User: The target is RL22 from Hepatospora eriocheir: MSNSEVLNQNDERTFTVNFKNQVEDGLITSQSLIDFLKDKVKIRNRKEVAMNEIAYVDNETGINIVTKRENLHKQNLKKYLQRFLKTKGYGQFCRVSGDGSDLIEFQYRNVQQEETNEQ
The starting minibinder is: NSEKFFNHLVRLEIAFGKRVLVVEGYSPDELEQDLREKHKAAMARGDSLEEAMTALIRGKNIIERLRRQ

A model of the two together, with the target as the first chain:
Amino acid sequence: MSNSEVLNQNDERTFTVNFKNQVEDGLITSQSLIDFLKDKVKIRNRKEVAMNEIAYVDNETGINIVTKRENLHKQNLKKYLQRFLKTKGYGQFCRVSGDGSDLIEFQYRNVQQEETNEQ
Amino acid sequence: NSEKFFNHLVRLEIAFGKRVLVVEGYSPDELEQDLREKHKAAMARGDSLEEAMTALIRGKNIIERLRRQ
């Protein structure tokens, strides 16, 4: 019965991915990330299962990812997100960071600056 | 170590290309908006991604230090 699914709200997990700086700086859009995740994410090695069981919400400077806890673990999500950044050419410049259990951010990596003049 | 010295460094680091003058008195928010505009211009000009991103990230790091003063 569908009512048991509604009553079991603790089975759902919402990840929040924030990248306001990268949107405002013109590097990425929320829609481009959603398109990438829809194309790449699988549940039980099935893309059609992921399409049916994961909801992506566009927040303009980030996204929310809503699914059952068993469908998507944080470590796997972070791997997809890092792949997205690498595909866009930003792998050297951005990292995927997370301090809370369900909050993930894109952060700029520190670029090395040499203290001595090499020219 | 004064606020004036740090602001001078921030303006020098944010000046993309050949523009090195920065108007004193800008807030960190105004400096960040100027940095975004300069990054957009660099990409529209066809500057290399590595050079444009390095300058962008340097500018953001300097502005963050200014915010923490």
Where do they meet?

Advisor: The binder's second helix lays Leu49, Glu50, Met53 and Ile57 over a hydrophobic patch formed by target Leu27, Tyr90, Phe93, Tyr108 and Val111. Beside it, binder Arg36, on the first helix, forms salt bridges with target Glu24 and Asp25, and binder Lys60 also pairs with Asp25. All structures and outcomes here are computed, with none measured by experiment.

User: Would a variant with glutamine in place of the binder's Glu32 and isoleucine in place of Arg36 bind better or worse than the starting design?

Advisor: Neither; it is predicted to bind about the same, so the start remains the incumbent, the best design so far. Ile36 gives up the salt bridges but packs on target Asp25, and the pose shifts. Gln32, grazing target Glu24, removes a negative charge near an acidic patch, which may compensate.

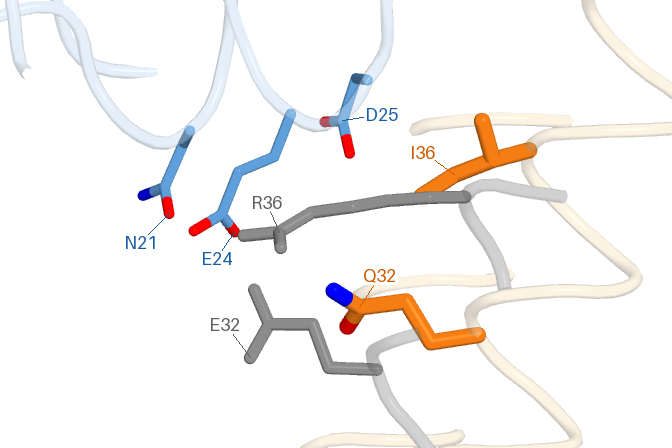
Isoleucine in place of Arg36 and glutamine in place of Glu32 near target Asn21, Glu24 and Asp25, with old side chains gray, new ones orange and target residues blue. Only one of the repeated predictions is pictured each time, with dashes for its possible hydrogen bonds; the text counts only contacts that most of the models share.

User: Does serine in place of Thr54, with tyrosine in place of Arg58, make a stronger or weaker binder?

Advisor: Neither; predicted binding is equivalent, and the incumbent stays. Both original second-helix residues only brush the target. Ser54 still grazes target Phe93 and Tyr58 finds no steady partner, while new contacts elsewhere with target Val111 and Gln112 bring no net benefit.

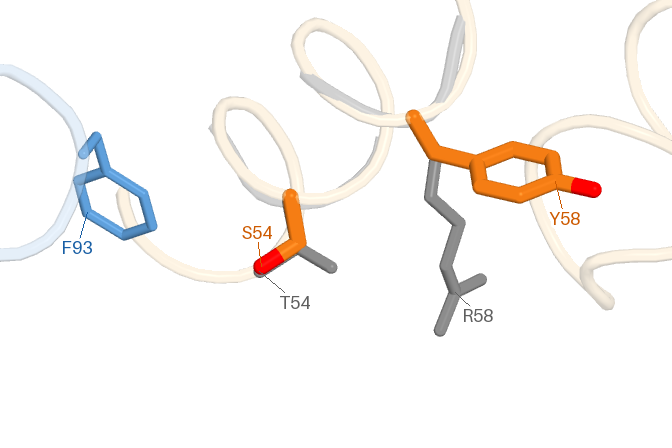
Serine in place of Thr54 and tyrosine in place of Arg58, with target Phe93.

User: Is binding gained or reduced with tyrosine in place of Arg36?

Advisor: Greatly reduced, by prediction. The variant has no reliable placement on the target. Tyrosine cannot form arginine's salt bridges, but neither can the isoleucine tolerated alongside Gln32, so the bulky ring or the retained Glu32 may also matter.

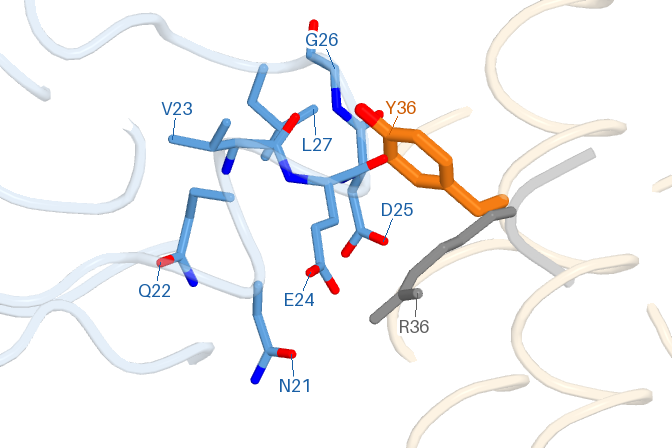
Tyrosine in place of Arg36, overlaid on the earlier pose beside target Asn21 through Leu27.

User: How does glutamate in place of both Arg36 and Leu49 alter the interaction?

Advisor: The predicted interaction is sharply diminished, with no dependable pose. Glu36 would face target Glu24 and Asp25 with a like charge, and Glu49 would bring charge where leucine packs on target Tyr90. Either could be responsible.

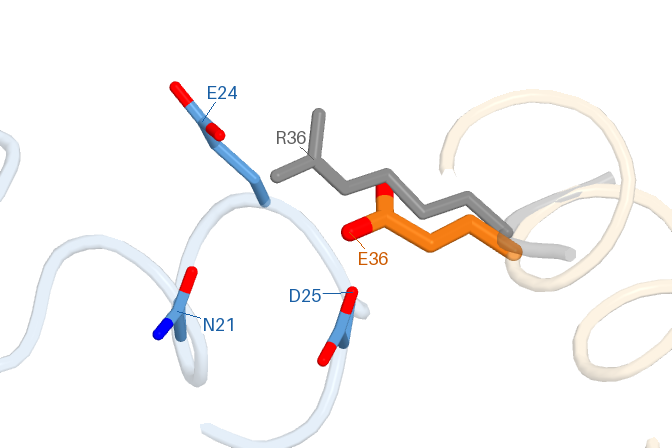
Glutamate in place of Arg36, overlaid on the earlier pose near target Asn21, Glu24 and Asp25.

User: Would tyrosine in place of Glu50 bind better or worse?

Advisor: Better, as modelled, and this variant becomes the incumbent. Glutamate packs on target Phe93, whereas tyrosine covers both Phe93 and Gln92. An aromatic ring probably suits this surface better than a carboxylate. Binder Thr54 also settles on target Val111, though Met53 loses target Tyr108.

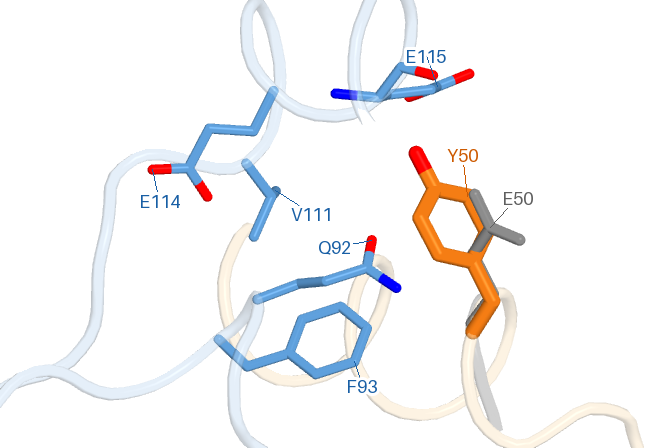
Tyrosine in place of Glu50, with target Gln92, Phe93, Val111, Glu114 and Glu115.

User: Is a variant with valine in place of Leu49 and alanine in place of Leu56 stronger or weaker?

Advisor: Much weaker, by prediction, and its position on the target is uncertain. In the incumbent, these second-helix leucines rest on target Gly89 and Asp25 respectively. Shortening both plausibly leaves gaps, though their separate costs are unknown.

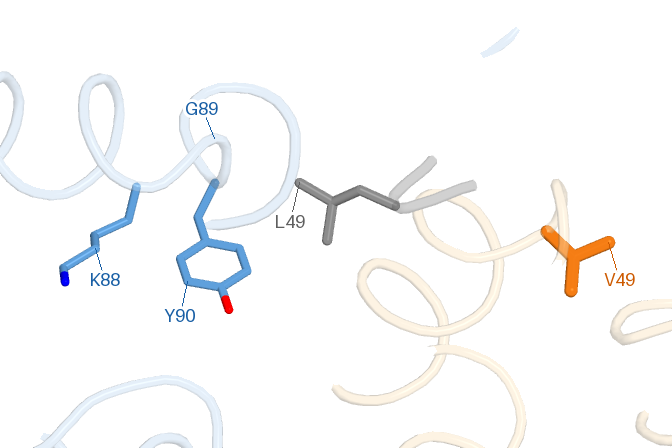
Valine in place of Leu49, overlaid on the earlier pose near target Lys88, Gly89 and Tyr90.

User: Is binding gained or reduced with proline in place of Ala15 and glutamine in place of Asn61?

Advisor: Gained, in the prediction, and both substitutions carry forward. Neither original residue has a steady contact. Now Pro15, on the binder's first strand, packs on target Glu114 and Thr116, and the longer Gln61, on the second helix, hydrogen-bonds to target Gln113.

The strand also pairs with the target's C-terminal tail: binder Arg11 and Glu13 make backbone hydrogen bonds with Gln119 and Asn117, and binder Leu12 packs on Glu118. This extension probably explains the gain, though neither substitution can be credited alone.

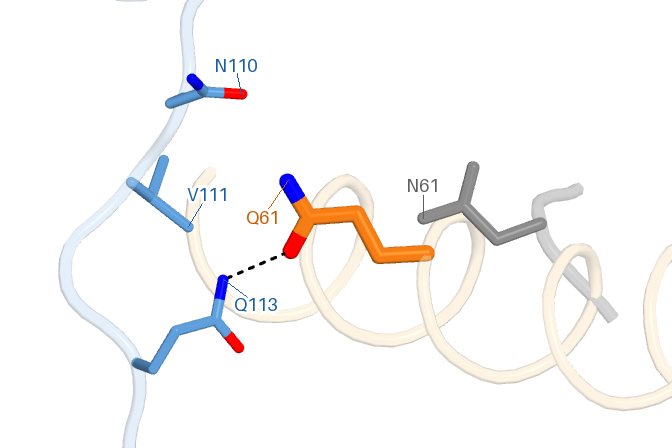
Glutamine in place of Asn61, with target Asn110, Val111 and Gln113.

User: How do glycine in place of Ile14 and phenylalanine in place of His39 alter the interaction?

Advisor: It is predicted to diminish, so the incumbent stays. On the first helix, Phe39 packs on target Leu27, which histidine only grazes. But Gly14 loses isoleucine's light touch on target Thr116, the pose shifts and the strand pairing disappears. Flexible glycine may be loosening the strand.

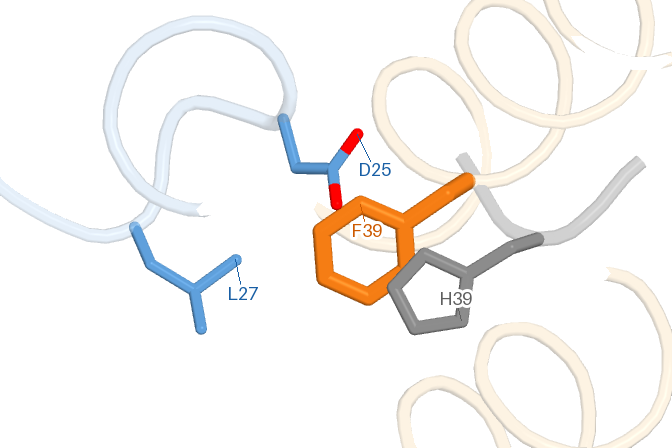
Phenylalanine in place of His39, with target Asp25 and Leu27.

User: Would serine in place of Leu9, with lysine in place of Leu49, bind better or worse?

Advisor: Worse, as computed. In a binder loop, Ser9 brushes target Gln119 just as leucine does. Lys49 trades packing on target Gly89 for a hydrogen bond to the backbone of target Lys88. That exchange looks the likelier cost, but it is not isolated.

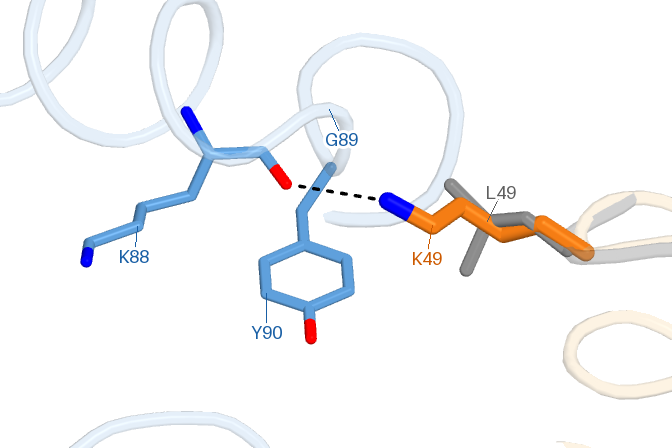
Lysine in place of Leu49, with target Lys88, Gly89 and Tyr90.

User: Does asparagine in place of Arg65 make a stronger or weaker binder?

Advisor: A weaker one, by prediction. Arg65, late in the second helix, forms a salt bridge with target Glu118, which short, neutral asparagine cannot replace. Binder Leu12 and Glu13 also lose their hold on target Glu118 and Asn117, suggesting that the bridge keeps the tail against the strand.

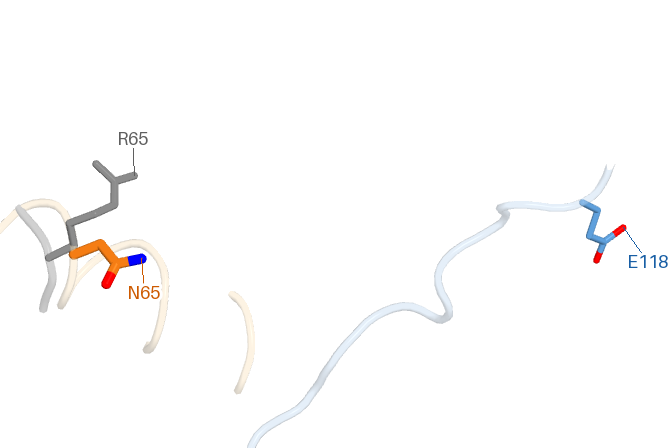
Asparagine in place of Arg65, with target Glu118.

User: Is binding gained or reduced with valine in place of Pro15 and phenylalanine in place of Tyr50?

Advisor: Predicted binding is greatly reduced. Val15 only skims target Glu114 and Glu115, without proline's packing on Glu114 and Thr116. Phe50, lacking the hydroxyl, keeps target Phe93 but loses Gln92. Both edges of the interface give up contact, so the loss cannot be assigned to either.

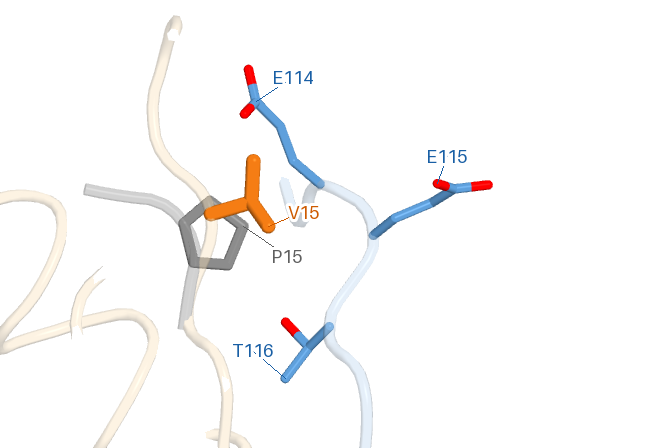
Valine in place of Pro15, with target Glu114, Glu115 and Thr116.

User: How does isoleucine in place of Leu66 alter the interaction?

Advisor: The modelled interaction is diminished. Leu66, near the second helix's end, only grazes target Glu118, and isoleucine makes no steady contact. Yet binder Glu13 loses contacts with target Asn117, and Pro15 with target Thr116. Branching closer to the backbone may disturb how the helix supports the tail.

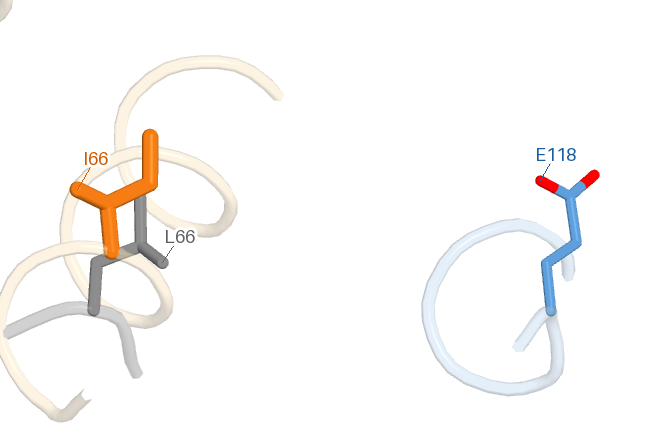
Isoleucine in place of Leu66, with target Glu118.

User: Would aspartate in place of Glu51 bind better or worse?

Advisor: Neither; the prediction is about the same, and the incumbent stays. This second-helix position keeps its charge and has no steady target contact either way. Binder Arg58 gains packing on target Val111, to no evident effect.

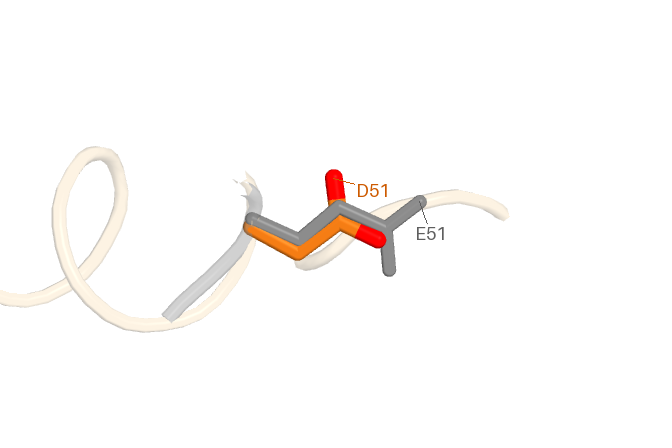
Aspartate in place of Glu51, with no target residue close enough to show.

User: Is a variant with alanine in place of Glu30 and phenylalanine in place of His39 stronger or weaker?

Advisor: Stronger, by prediction, and it becomes the incumbent. Position 30, on the first helix, makes no steady contact before or after. Phe39 turns histidine's glancing touch into hydrophobic packing on target Leu27. Binder Lys40 gains a hydrogen bond to target Glu24's backbone, Leu49 moves from target Gly89 to Phe93, and binder Glu32 no longer crowds the like-charged target Asp25.

Phe39 is the likelier contributor, which would implicate Gly14 in the earlier loss, but it is never tried alone.

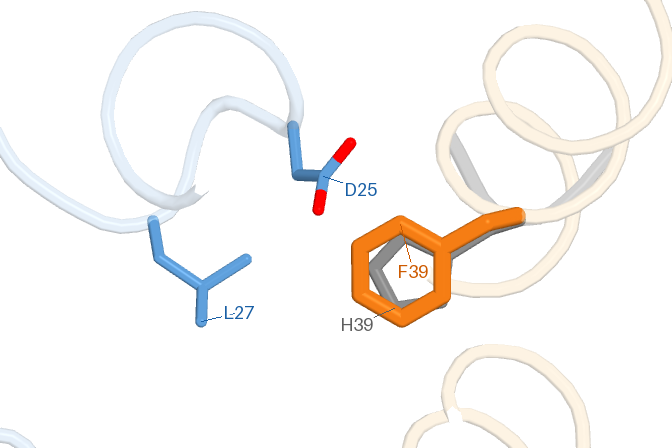
Phenylalanine in place of His39, with target Asp25 and Leu27.

User: Is binding gained or reduced with arginine in place of both Lys18 and Tyr26?

Advisor: Neither; predicted binding is essentially unchanged, and the incumbent stays. Both sit in binder loops without steady target contact, so the arginines find no partner. Binder Leu49 slips off target Phe93 without apparent cost.

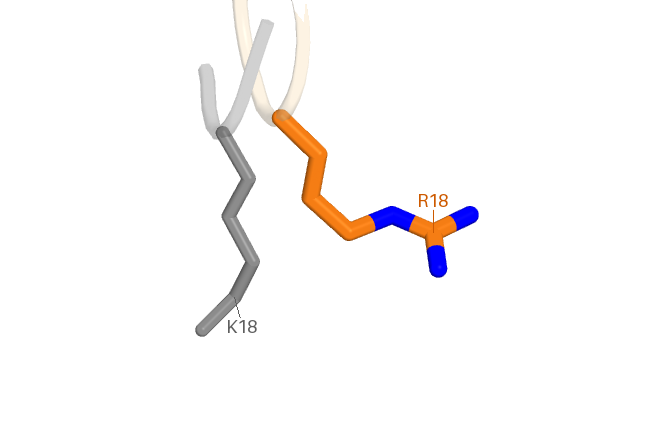
Arginine in place of Lys18, with no target residue close enough to show.

User: How does glutamine in place of Arg58 alter the interaction?

Advisor: It leaves the predicted interaction about the same, so arginine stays. In the incumbent, Arg58 forms a salt bridge with target Glu114 and a hydrogen bond to target Gln112's backbone, while glutamine merely brushes target Val111 through Gln113. The contacts do not explain why that loss costs so little.

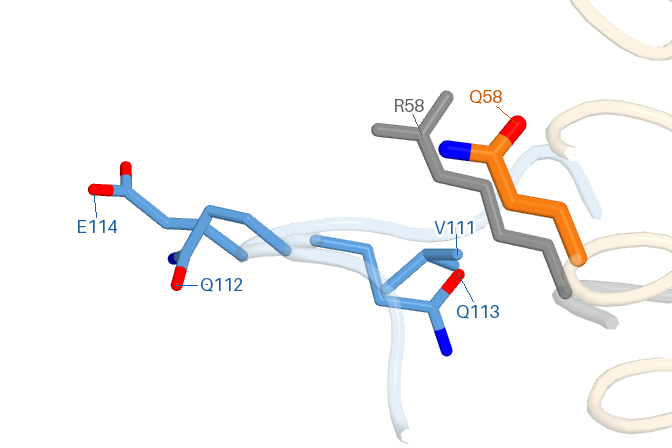
Glutamine in place of Arg58, with target Val111, Gln112, Gln113 and Glu114.

User: Would leucine in place of both His8 and Pro15 bind better or worse?

Advisor: Worse, as modelled. In the loop, Leu8 loses histidine's slight contact with target Gln119. Leu15 loses proline's packing on target Thr116, and the strand pairing comes apart. Together with the valine variant, this hints that proline's rigid ring matters more than hydrophobicity, though both variants carry another substitution.

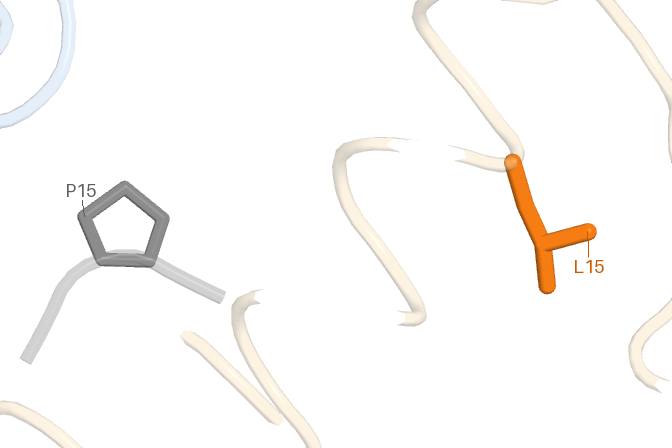
Leucine in place of Pro15, with no target residue close enough to show.

User: Does proline in place of Leu9, with glutamine in place of Arg58, make a stronger or weaker binder?

Advisor: Neither; it is predicted to bind equivalently, and the incumbent stays. Pro9 drops a marginal contact with target Gln119, and Gln58 exchanges arginine's polar bonds for packing on target Val111. Binder Leu12 and Glu13 lose some tail contacts but the backbone pairing survives, which may be why little changes.

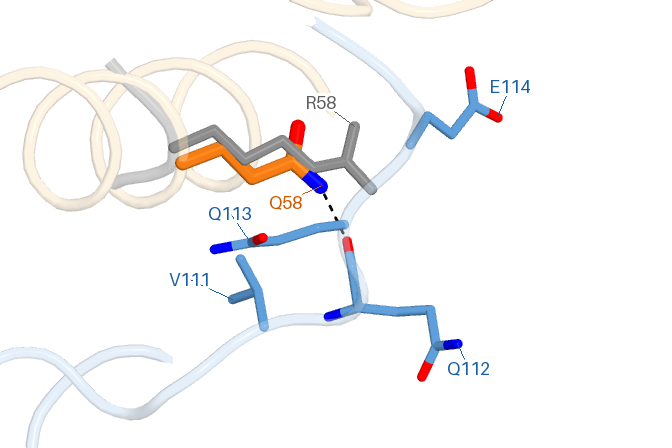
Glutamine in place of Arg58, with target Val111, Gln112, Gln113 and Glu114.

User: Which design is best overall?

Advisor: The one carrying Pro15, Ala30, Phe39, Tyr50 and Gln61. It is predicted to bind far better than the start, with a confidently modelled interface.
Its sequence is: NSEKFFNHLVRLEIPFGKRVLVVEGYSPDALEQDLREKFKAAMARGDSLYEAMTALIRGKQIIERLRRQ

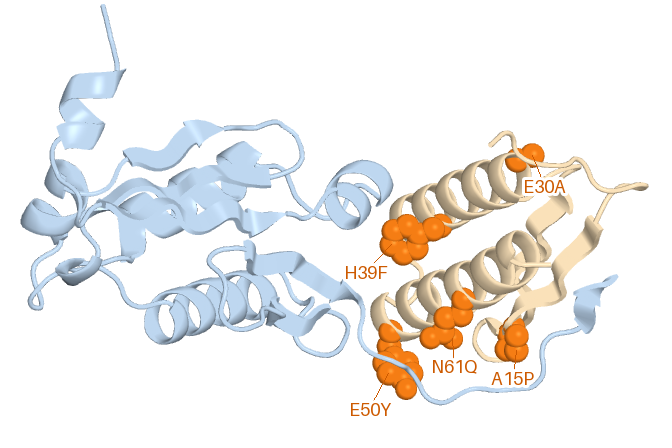
The whole final complex, with the target pale blue, the binder pale orange and side chains that differ from the start as orange spheres.

User: What does this target want from a binder?

Advisor: The predictions favor covering target Leu27, Phe93, Tyr108 and Val111 with hydrophobic and aromatic side chains, here binder Phe39, Leu49, Tyr50, Met53 and Ile57. Target Glu24 and Asp25 suit basic partners, binder Arg36, Lys40 and Lys60, with Leu56 packed alongside. The target's tail favors backbone pairing with binder residues 11 to 13, supported by Pro15, Leu66 and the salt bridge from Arg65, while binder Gln61 reaches target Gln113.

They disfavor tyrosine at binder position 36 and asparagine at 65. From paired substitutions, and so less certainly, they also disfavor glutamate at 36, charge at 49, shortening Leu49 and Leu56, glycine at 14 and replacing Pro15. Binder positions 18, 26, 51 and 58 appear tolerant of the substitutions tried.